Substitutions in a minibinder against a phage tail fiber assembly protein

The target is a tail fiber assembly protein from the Studiervirinae bacteriophages, possibly a single domain of it. The site lies toward its C-terminus, on helices and a short connecting loop.

Target sequence: MYQGTFVNTGTMQIPEWPDVIINVATNEKGESYYDLRNAEGRPEFVVLVHPETGYVTGCNREGNFSFAYPLKVYFMDKVPEDSIENPGIYRWDDEFGWRKRIDVAAWKYNQELESKDEIIMAATSGDFEKVKQIQEWVATAKAYKGNGYEPPLPEKPY

The starting binder, 64 residues long: GLEEFFRQLKAAKSEAEALSIIQSNPGIDLDAFRKLATKEMSLDELNVIAGGFVKAYREAKARQ

Backbone model:
């Protein structure tokens, strides 16, 4: 359940610890992150999502997060098993839900590596059309500028 | 042998040069060469020689 994009808007003190000053975050409606996080009956997990990339920057039960920059906040009943220890391997999409991040550099490296095997095999078999297809694919993979998700990774046409 | 063939092809600057090297070395084990080329040549180097191999294969096949 989406709670808004939270920004740091000030400080407060907790009555139990009057010496402690806490940074306060509020959403677009002026609702306090502290109040929402501590509300009875909220979903078990607090999930922080970067507003521009969709990358999950934090995921836990306690919600002891600070807001050095604006972050989308979701409360969820279920999260991937490994997202608490490794939130950075995930992205959240409002339409499609949880997604793993794709290591684009590794994907590009693997496309080049596979293409070396394919080119030499095609060339030594006399298959000029396949050599050309492979070369065009490598150029397409090299030119990709996305994050593996938006835009989606291109697909081999062969 | 294979090591010299590989060195010549890795140094080739054109398809025509690659074709000449390939046609001068008809007894080379192409399976061994593929394995060596995959390990030791960059994709850019492979792109240089690919046309030479295509031509050599087609010319050899046309003689059959």
């Amino acid at each position: 359940m989406y709670q808004g994009t939270f920004v740091n808007t000030g400080t407060m003190q907790i009555p139990e610890w009057p010496d402690v000053i806490i940074n306060v975050a509020t959403n677009e409606k002026g609702e306090s992150y502290y109040d929402l996080r501590n509300a009875e009956g909220r979903p078990e997990f607090v999930v922080l999502v970067h507003p521009e990339t969709g990358y999950v920057t934090g995921c836990n039960r306690e919600g002891n997060f600070s807001f050095a920059y604006p972050l989308k906040v979701y409360f969820m009943d279920k999260v991937p098993e490994d997202s608490i220890e490794n939130p950075g391997i995930y992205r959240w999409d409002d339409e499609f839900g949880w997604r793993k991040r794709i290591d684009v550099a590794a994907w590009k490296y693997n496309q080049e590596l596979e293409s070396k095997d394919e080119i030499i095999m095609a060339a030594t078999s006399g298959d000029f059309e396949k050599v050309k297809q492979i070369q065009e694919w490598v150029a397409t993979a090299k030119a990709y500028k996305g994050n593996g998700y938006e835009p989606p990774l291109p697909e081999k046409p062969y | 042998g294979l090591e010299e063939f590989f060195r010549q092809l890795k140094a080739a600057k054109s398809e025509a040069e690659a074709l000449s090297i390939i046609q001068s070395n008809p007894g080379i084990d192409l399976d061994a060469f593929r394995k060596l080329a995959t390990k030791e040549m960059s994709l850019d180097e492979l792109n240089v020689i690919a046309g030479g191999f295509v031509k050599a294969y087609r010319e050899a096949k046309a003689r059959q």

All structures and binding outcomes here come from computation, with nothing measured. Each step modifies the parent sequence, the best design up to that point, and is compared with it. Residues numbered above 100 belong to the target, and all others to the binder.

At the outset, the binder's third helix lies against target residues Lys116, Asp117, Ile120, Met121 and Thr124. Its fourth helix runs from Val138 and Gln135 across Ala123 to the Gly126 loop and Phe128.

Once Arg34 to Phe, Leu46 to Val, Phe53 to Trp and Tyr57 to Trp are in the sequence, predicted affinity is much lower. No reliable complex emerges. In the parent, Arg34 rests on the target's Ile120 and Met121 and hydrogen bonds to Thr124, a bond a phenyl ring cannot make. Valine also shortens the reach toward Lys116 and Ile120, and both tryptophans add bulk, so the cause cannot be singled out.

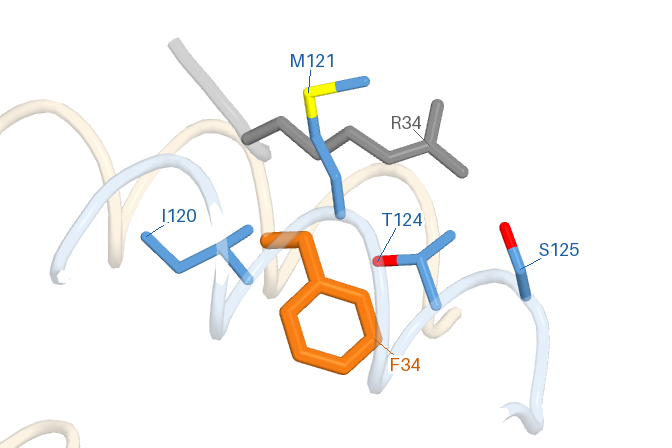
Arg34 to Phe near Ile120, Met121, Thr124 and Ser125, with the old side chain gray, the new one orange and target residues blue. The close-ups each come from a single predicted structure, whose polar contacts are dashed; a bond that most other predictions lack is treated as absent in the text.

The next step assesses Arg34 to Lys, Leu43 to Gly, Phe53 to Arg and Tyr57 to Phe, and modelled binding is far weaker than the parent's. The variant has no dependable placement. Glycine removes the side chain that lay on the target's Lys116 and Val138, while arginine brings charge to where Phe53 covered Ile120, Ala123 and Thr124. Either could plausibly outweigh the two milder substitutions.

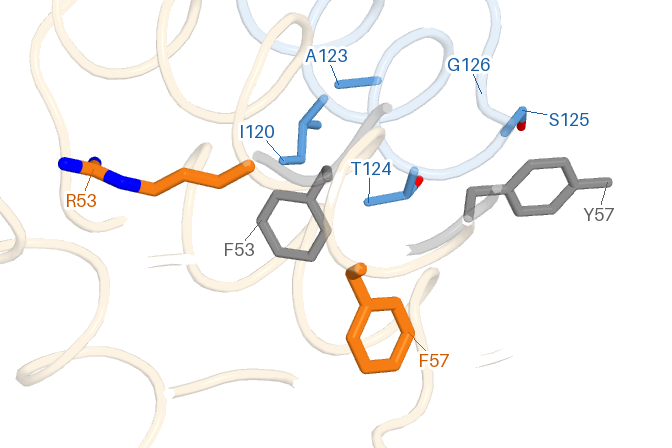
Phe53 to Arg and Tyr57 to Phe, overlaid on the parent's pose near target residues Ile120 and Ala123 through Gly126.

With Phe33 to Leu, Arg34 to Tyr and Thr38 to Phe, all in the third helix, predicted binding gets much worse. The binding mode becomes uncertain. Phe33 and Arg34 had shared the target's Ile120, and the small Thr38 had hydrogen bonded to Asp117. A ring at 38 may crowd that close approach, though it is not tested alone.

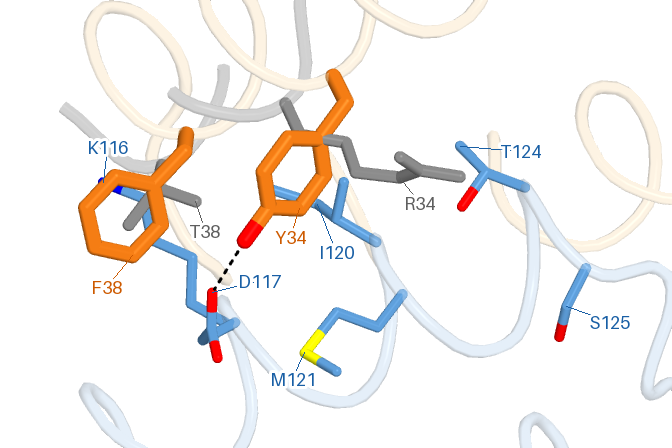
Thr38 to Phe and Arg34 to Tyr beside the target's Lys116, Asp117, Ile120, Met121, Thr124 and Ser125.

Once Leu43 to Pro is in place, expected affinity drops sharply. This substitution alone leaves the complex without a trustworthy model. Leu43 sits near the start of the fourth helix, against the target's Lys116 and Val138. Proline reaches less far and restricts the backbone, so lost packing is a likely explanation, perhaps with local distortion.

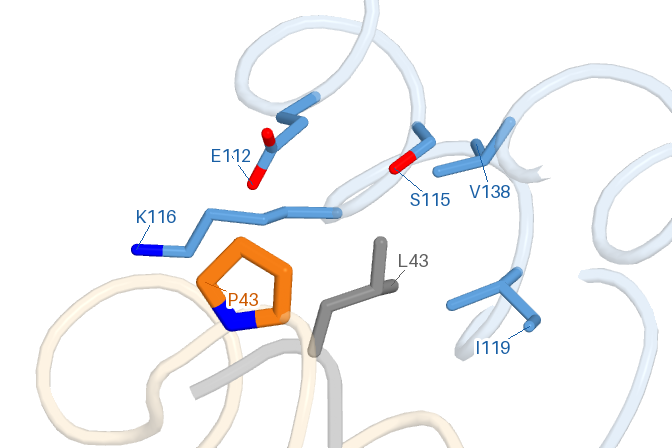
Leu43 to Pro among target residues Glu112, Ser115, Lys116, Ile119 and Val138.

For the variant carrying Ala50 to Trp, Phe53 to Leu and Val54 to Pro, computed binding is far weaker than the parent's. No convincing arrangement is found. Ala50 only grazes the target's Ile119, Ala123 and Val131, but the gap may be too small for tryptophan. Proline replaces a valine lying on Ala123, Gly126 and Phe128, and in mid-helix it cannot donate the usual backbone hydrogen bond. The part played by Leu53 cannot be separated from these.

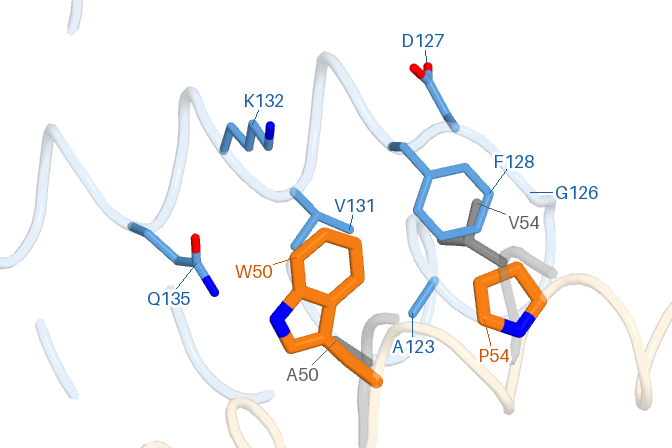
Val54 to Pro and Ala50 to Trp near the target's Ala123, Gly126, Phe128, Val131 and Gln135.

When it comes to Arg34 to Leu, Met41 to Asp, Ala50 to Ser and Val54 to His, predicted binding worsens greatly. The docking is again unresolved. Leucine cannot keep the hydrogen bond to the target's Thr124, and serine and histidine put polar groups against a largely nonpolar surface. Aspartate adds charge to the binder loop whose backbone bonds to Lys116. Any of these may contribute.

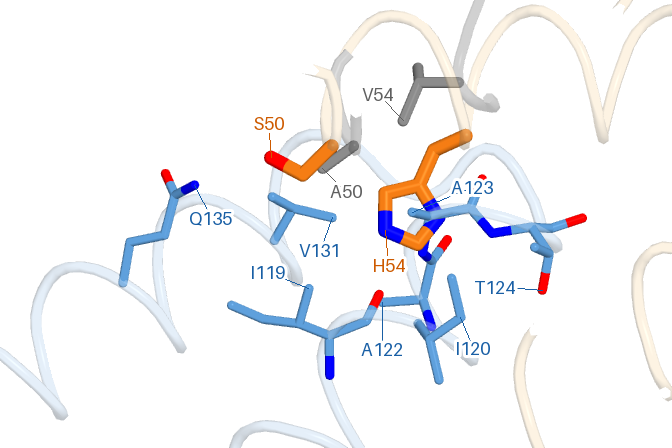
Val54 to His and Ala50 to Ser, overlaid on the parent's pose near target residues including Ile119, Ala123, Val131 and Gln135.

Once Asn47 to Arg is introduced, modelled affinity is much lower. The binder no longer settles into a credible position. In the parent, Asn47 both lies against and hydrogen bonds to the target's Gln135. Arginine can donate hydrogen bonds too, but it is long and charged, which suggests that a compact, neutral amide fits this spot better.

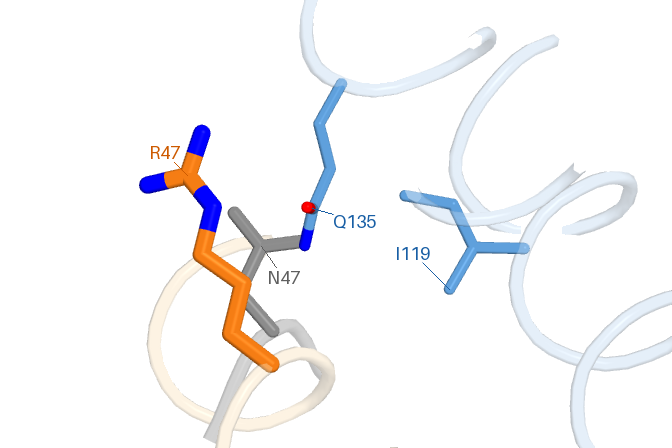
Asn47 to Arg beside the target's Ile119 and Gln135.

The Val54 to Leu variant is assessed next, and its predicted binding is stronger than the parent's. Leucine keeps valine's contacts with the target's Ala123, Gly126 and Phe128 and extends to Asp127 and Val131. The longer nonpolar side chain probably fills the space beside the target loop more fully, and leucine also suits a helix better than valine does. This variant becomes the parent sequence.

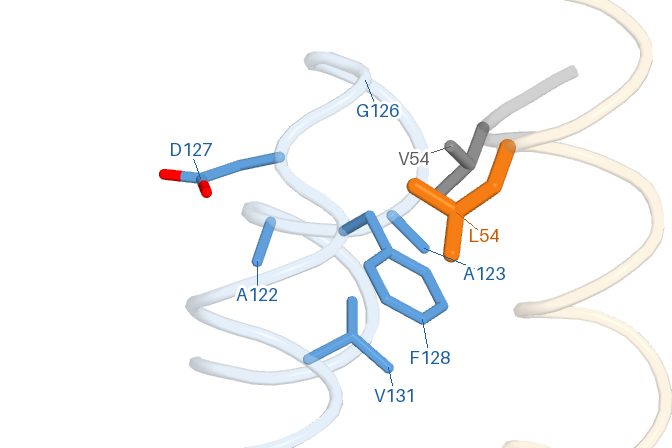
Val54 to Leu among target residues Ala122, Ala123, Gly126, Asp127, Phe128 and Val131.

With Thr38 to Ala, Leu43 to Tyr and Phe53 to Leu, computed binding gets better. Tyr43 keeps the contacts with the target's Glu112 and Val138 and trades Lys116 for Ser115 and Ile119, its ring apparently spanning more of the surface between the target's helices. Ala38 gives up packing on Asp117 but retains the backbone hydrogen bond to Lys116. Leu53 holds only Ala123, letting go of Ile120 and Thr124.

The neighbors adjust as well. Phe33 moves from Ile120 to Thr124, Leu30 joins it there, Ala37 meets Ile120, and Tyr57 leaves Ser125 and Gly126. This step alone cannot apportion the gain, and all three substitutions enter the parent sequence.

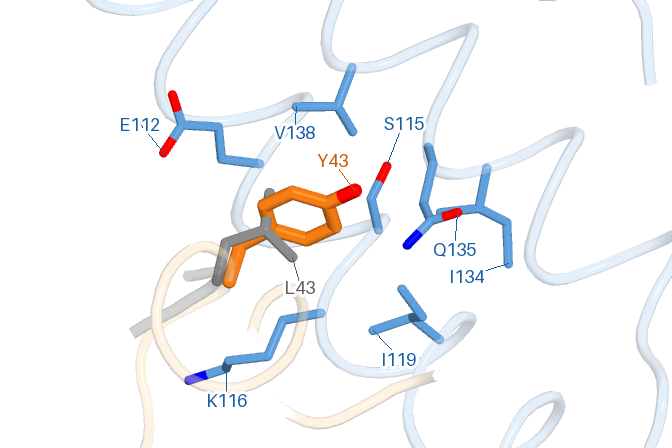
Leu43 to Tyr near target residues including Glu112, Ser115, Lys116, Ile119 and Val138.

Once Phe6 to Leu, Glu40 to Gln, Met41 to Tyr and Gly52 to Ala are added, predicted affinity is higher. Positions 6, 40 and 52, in the first, third and fourth helices, have no lasting target contact before or after, and Tyr41 makes the same backbone bond to Lys116 as methionine. Elsewhere, Arg34 gains a hydrogen bond to the target's Ser125 and Ala37 loosens from Ile120. The contacts explain little here, though alanine in place of glycine may steady the helix. All four substitutions are carried forward.

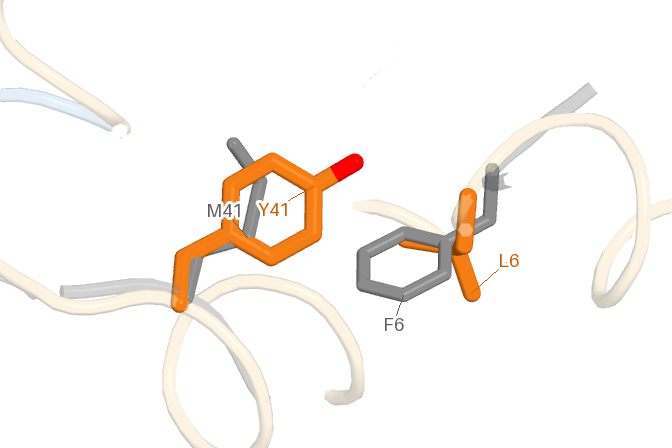
Met41 to Tyr and Phe6 to Leu, with no target residue near enough to draw.

In the Lys55 to Glu variant, expected binding is on par with the parent's. Neither side chain at this fourth-helix position engages the target consistently, which probably explains why reversing the charge matters so little. The parent keeps Lys55.

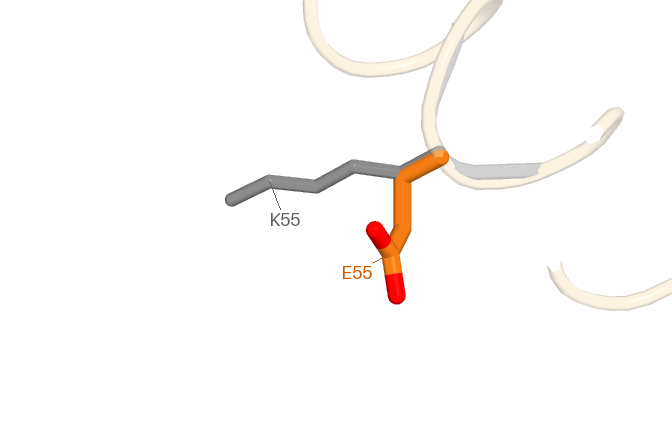
Lys55 to Glu, with no target residue within drawing range.

As for Tyr43 to Lys, Leu46 to Phe, Leu54 to Phe and Arg58 to Gln, modelled binding gets far worse. No secure placement remains. Lysine replaces the ring lying on the target's Ile119 and Val138. The phenylalanines may overfill the spaces that Leu46 occupies at Ile119 and Ile120 and Leu54 occupies by the target loop, while glutamine shortens a side chain that rested on Phe128. Their separate effects are unknown.

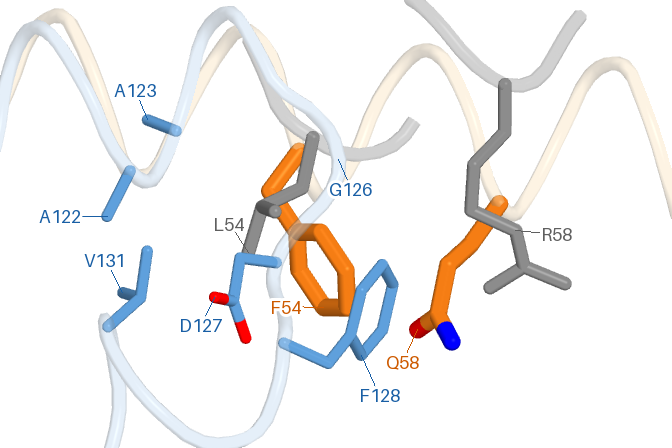
Leu54 to Phe and Arg58 to Gln, overlaid on the parent's pose near the target's Ala123, Gly126, Asp127, Phe128 and Val131.

Once Glu45 to Gln is in the sequence, predicted affinity is essentially unchanged. This fourth-helix position has no persistent target contact in either form, so its charge seems dispensable. The substitution is not retained.

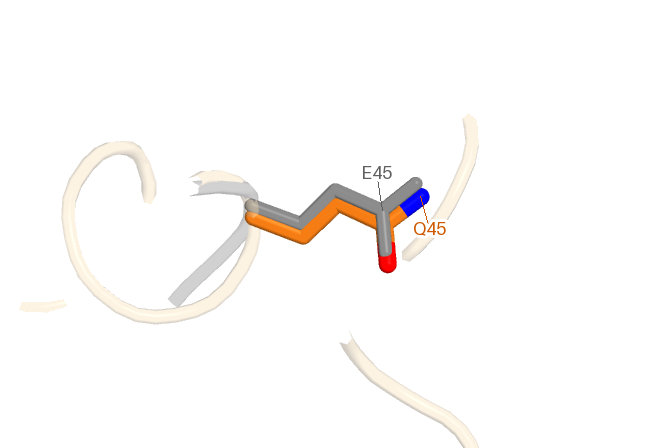
Glu45 to Gln, with no target residue close enough to show.

The following step assesses Tyr41 to Met, Tyr43 to Leu and Ala62 to Glu, and computed binding is much weaker than the parent's. Met41 preserves the backbone bond to Lys116, and position 62 stays clear of the target. Leu43 keeps Glu112 and Val138 but returns to Lys116, abandoning Ser115 and Ile119. Leu46 also loses Ile119, and Arg34 loses its bond to Ser125. Ala37 regains Ile120 and Asp44 moves away from the like-charged Glu112, but these shifts appear not to compensate.

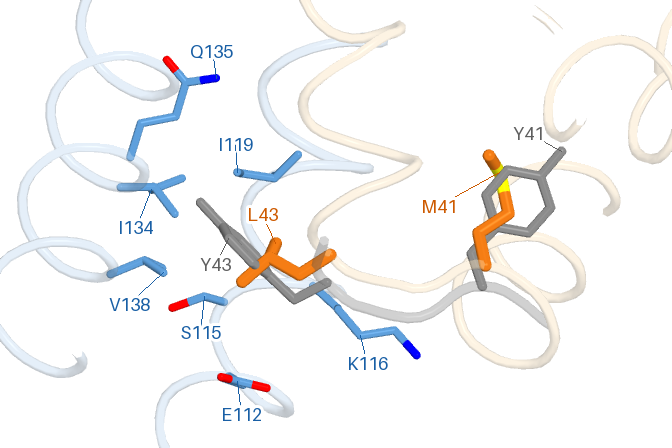
Tyr43 to Leu and Tyr41 to Met near target residues including Glu112, Ser115, Lys116, Ile119 and Val138.

When it comes to Ala37 to Arg, Leu46 to Ile, Asn47 to Thr and Tyr57 to Thr, predicted binding falls steeply. The complex cannot be modelled with confidence. Arginine needs room where alanine just brushed the target's Ile120, and isoleucine reshapes the contact with Lys116, Ile119 and Ile120. The threonines may be too short to reach Gln135 from position 47 and Thr124 from position 57. No single cause is established.

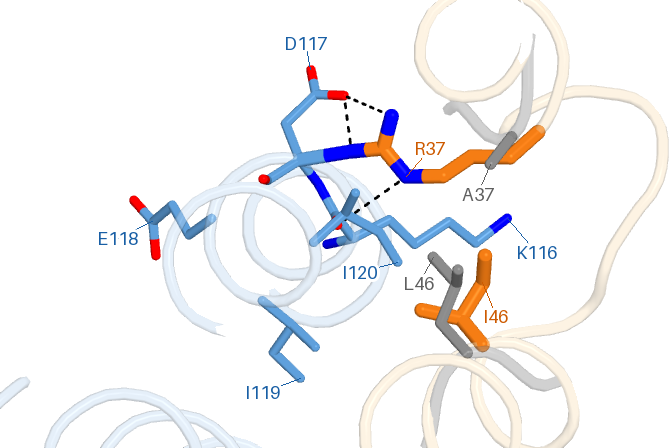
Leu46 to Ile and Ala37 to Arg beside target residues Lys116 through Ile120.

Once Tyr43 to Leu is made on its own, expected affinity is much lower. Leucine again touches the target's Glu112, Lys116 and Val138 but misses Ser115 and Ile119. Leu46 and Ala50 lose Ile119 too, while Ala37 regains Ile120 and Asp44 leaves Glu112. This reversion isolates the value of Tyr43 in this parent and could account for the earlier loss alongside Met41 and Glu62. The ring probably both covers Ile119 and helps seat the fourth helix against it.

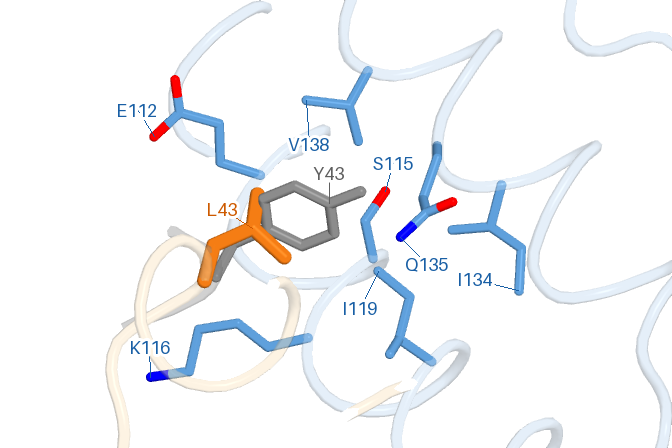
Tyr43 to Leu among target residues including Glu112, Ser115, Lys116, Ile119 and Val138.

The best design overall carries Phe6 to Leu, Thr38 to Ala, Glu40 to Gln, Met41 to Tyr, Leu43 to Tyr, Gly52 to Ala, Phe53 to Leu and Val54 to Leu. It is predicted to bind far better than the starting design, through a confidently modelled interface.

Its sequence: GLEEFLRQLKAAKSEAEALSIIQSNPGIDLDAFRKLAAKQYSYDELNVIAGALLKAYREAKARQ

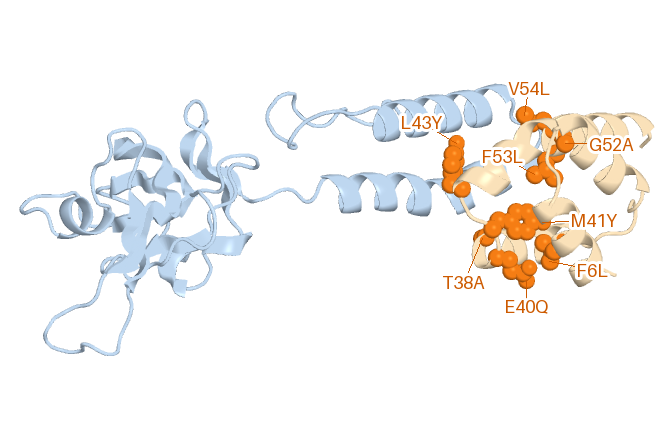
The whole final complex, with the target pale blue, the binder pale orange and side chains that differ from the start as orange spheres.

The predictions favor a binder whose fourth helix covers the target's nonpolar surface with closely fitted side chains. Single substitutions support tyrosine at 43 against Ser115, Ile119 and Val138, leucine at 54 against Ala123, Phe128 and Val131, and a compact amide at 47 facing Gln135. With less direct evidence, the models favor leucines at 46 and 53, alanine at 50, and an arginine at 34 that lies across Ile120 and Met121 while bonding to Thr124 and Ser125. Backbone bonds from 38 and 41 to Lys116 and a salt bridge from Asp44 to Lys142 add polar support, while Leu30, Phe33 and Tyr57 gather on Thr124 and Arg58 rests on Phe128.

The predictions disfavor proline or a return to leucine at 43, and arginine at 47. Combined substitutions also caution against replacing Arg34, putting proline in mid-helix, enlarging snugly packed side chains, or placing polar groups on the nonpolar patch. Positions 45 and 55, which lack steady target contact, appear to tolerate changes of charge.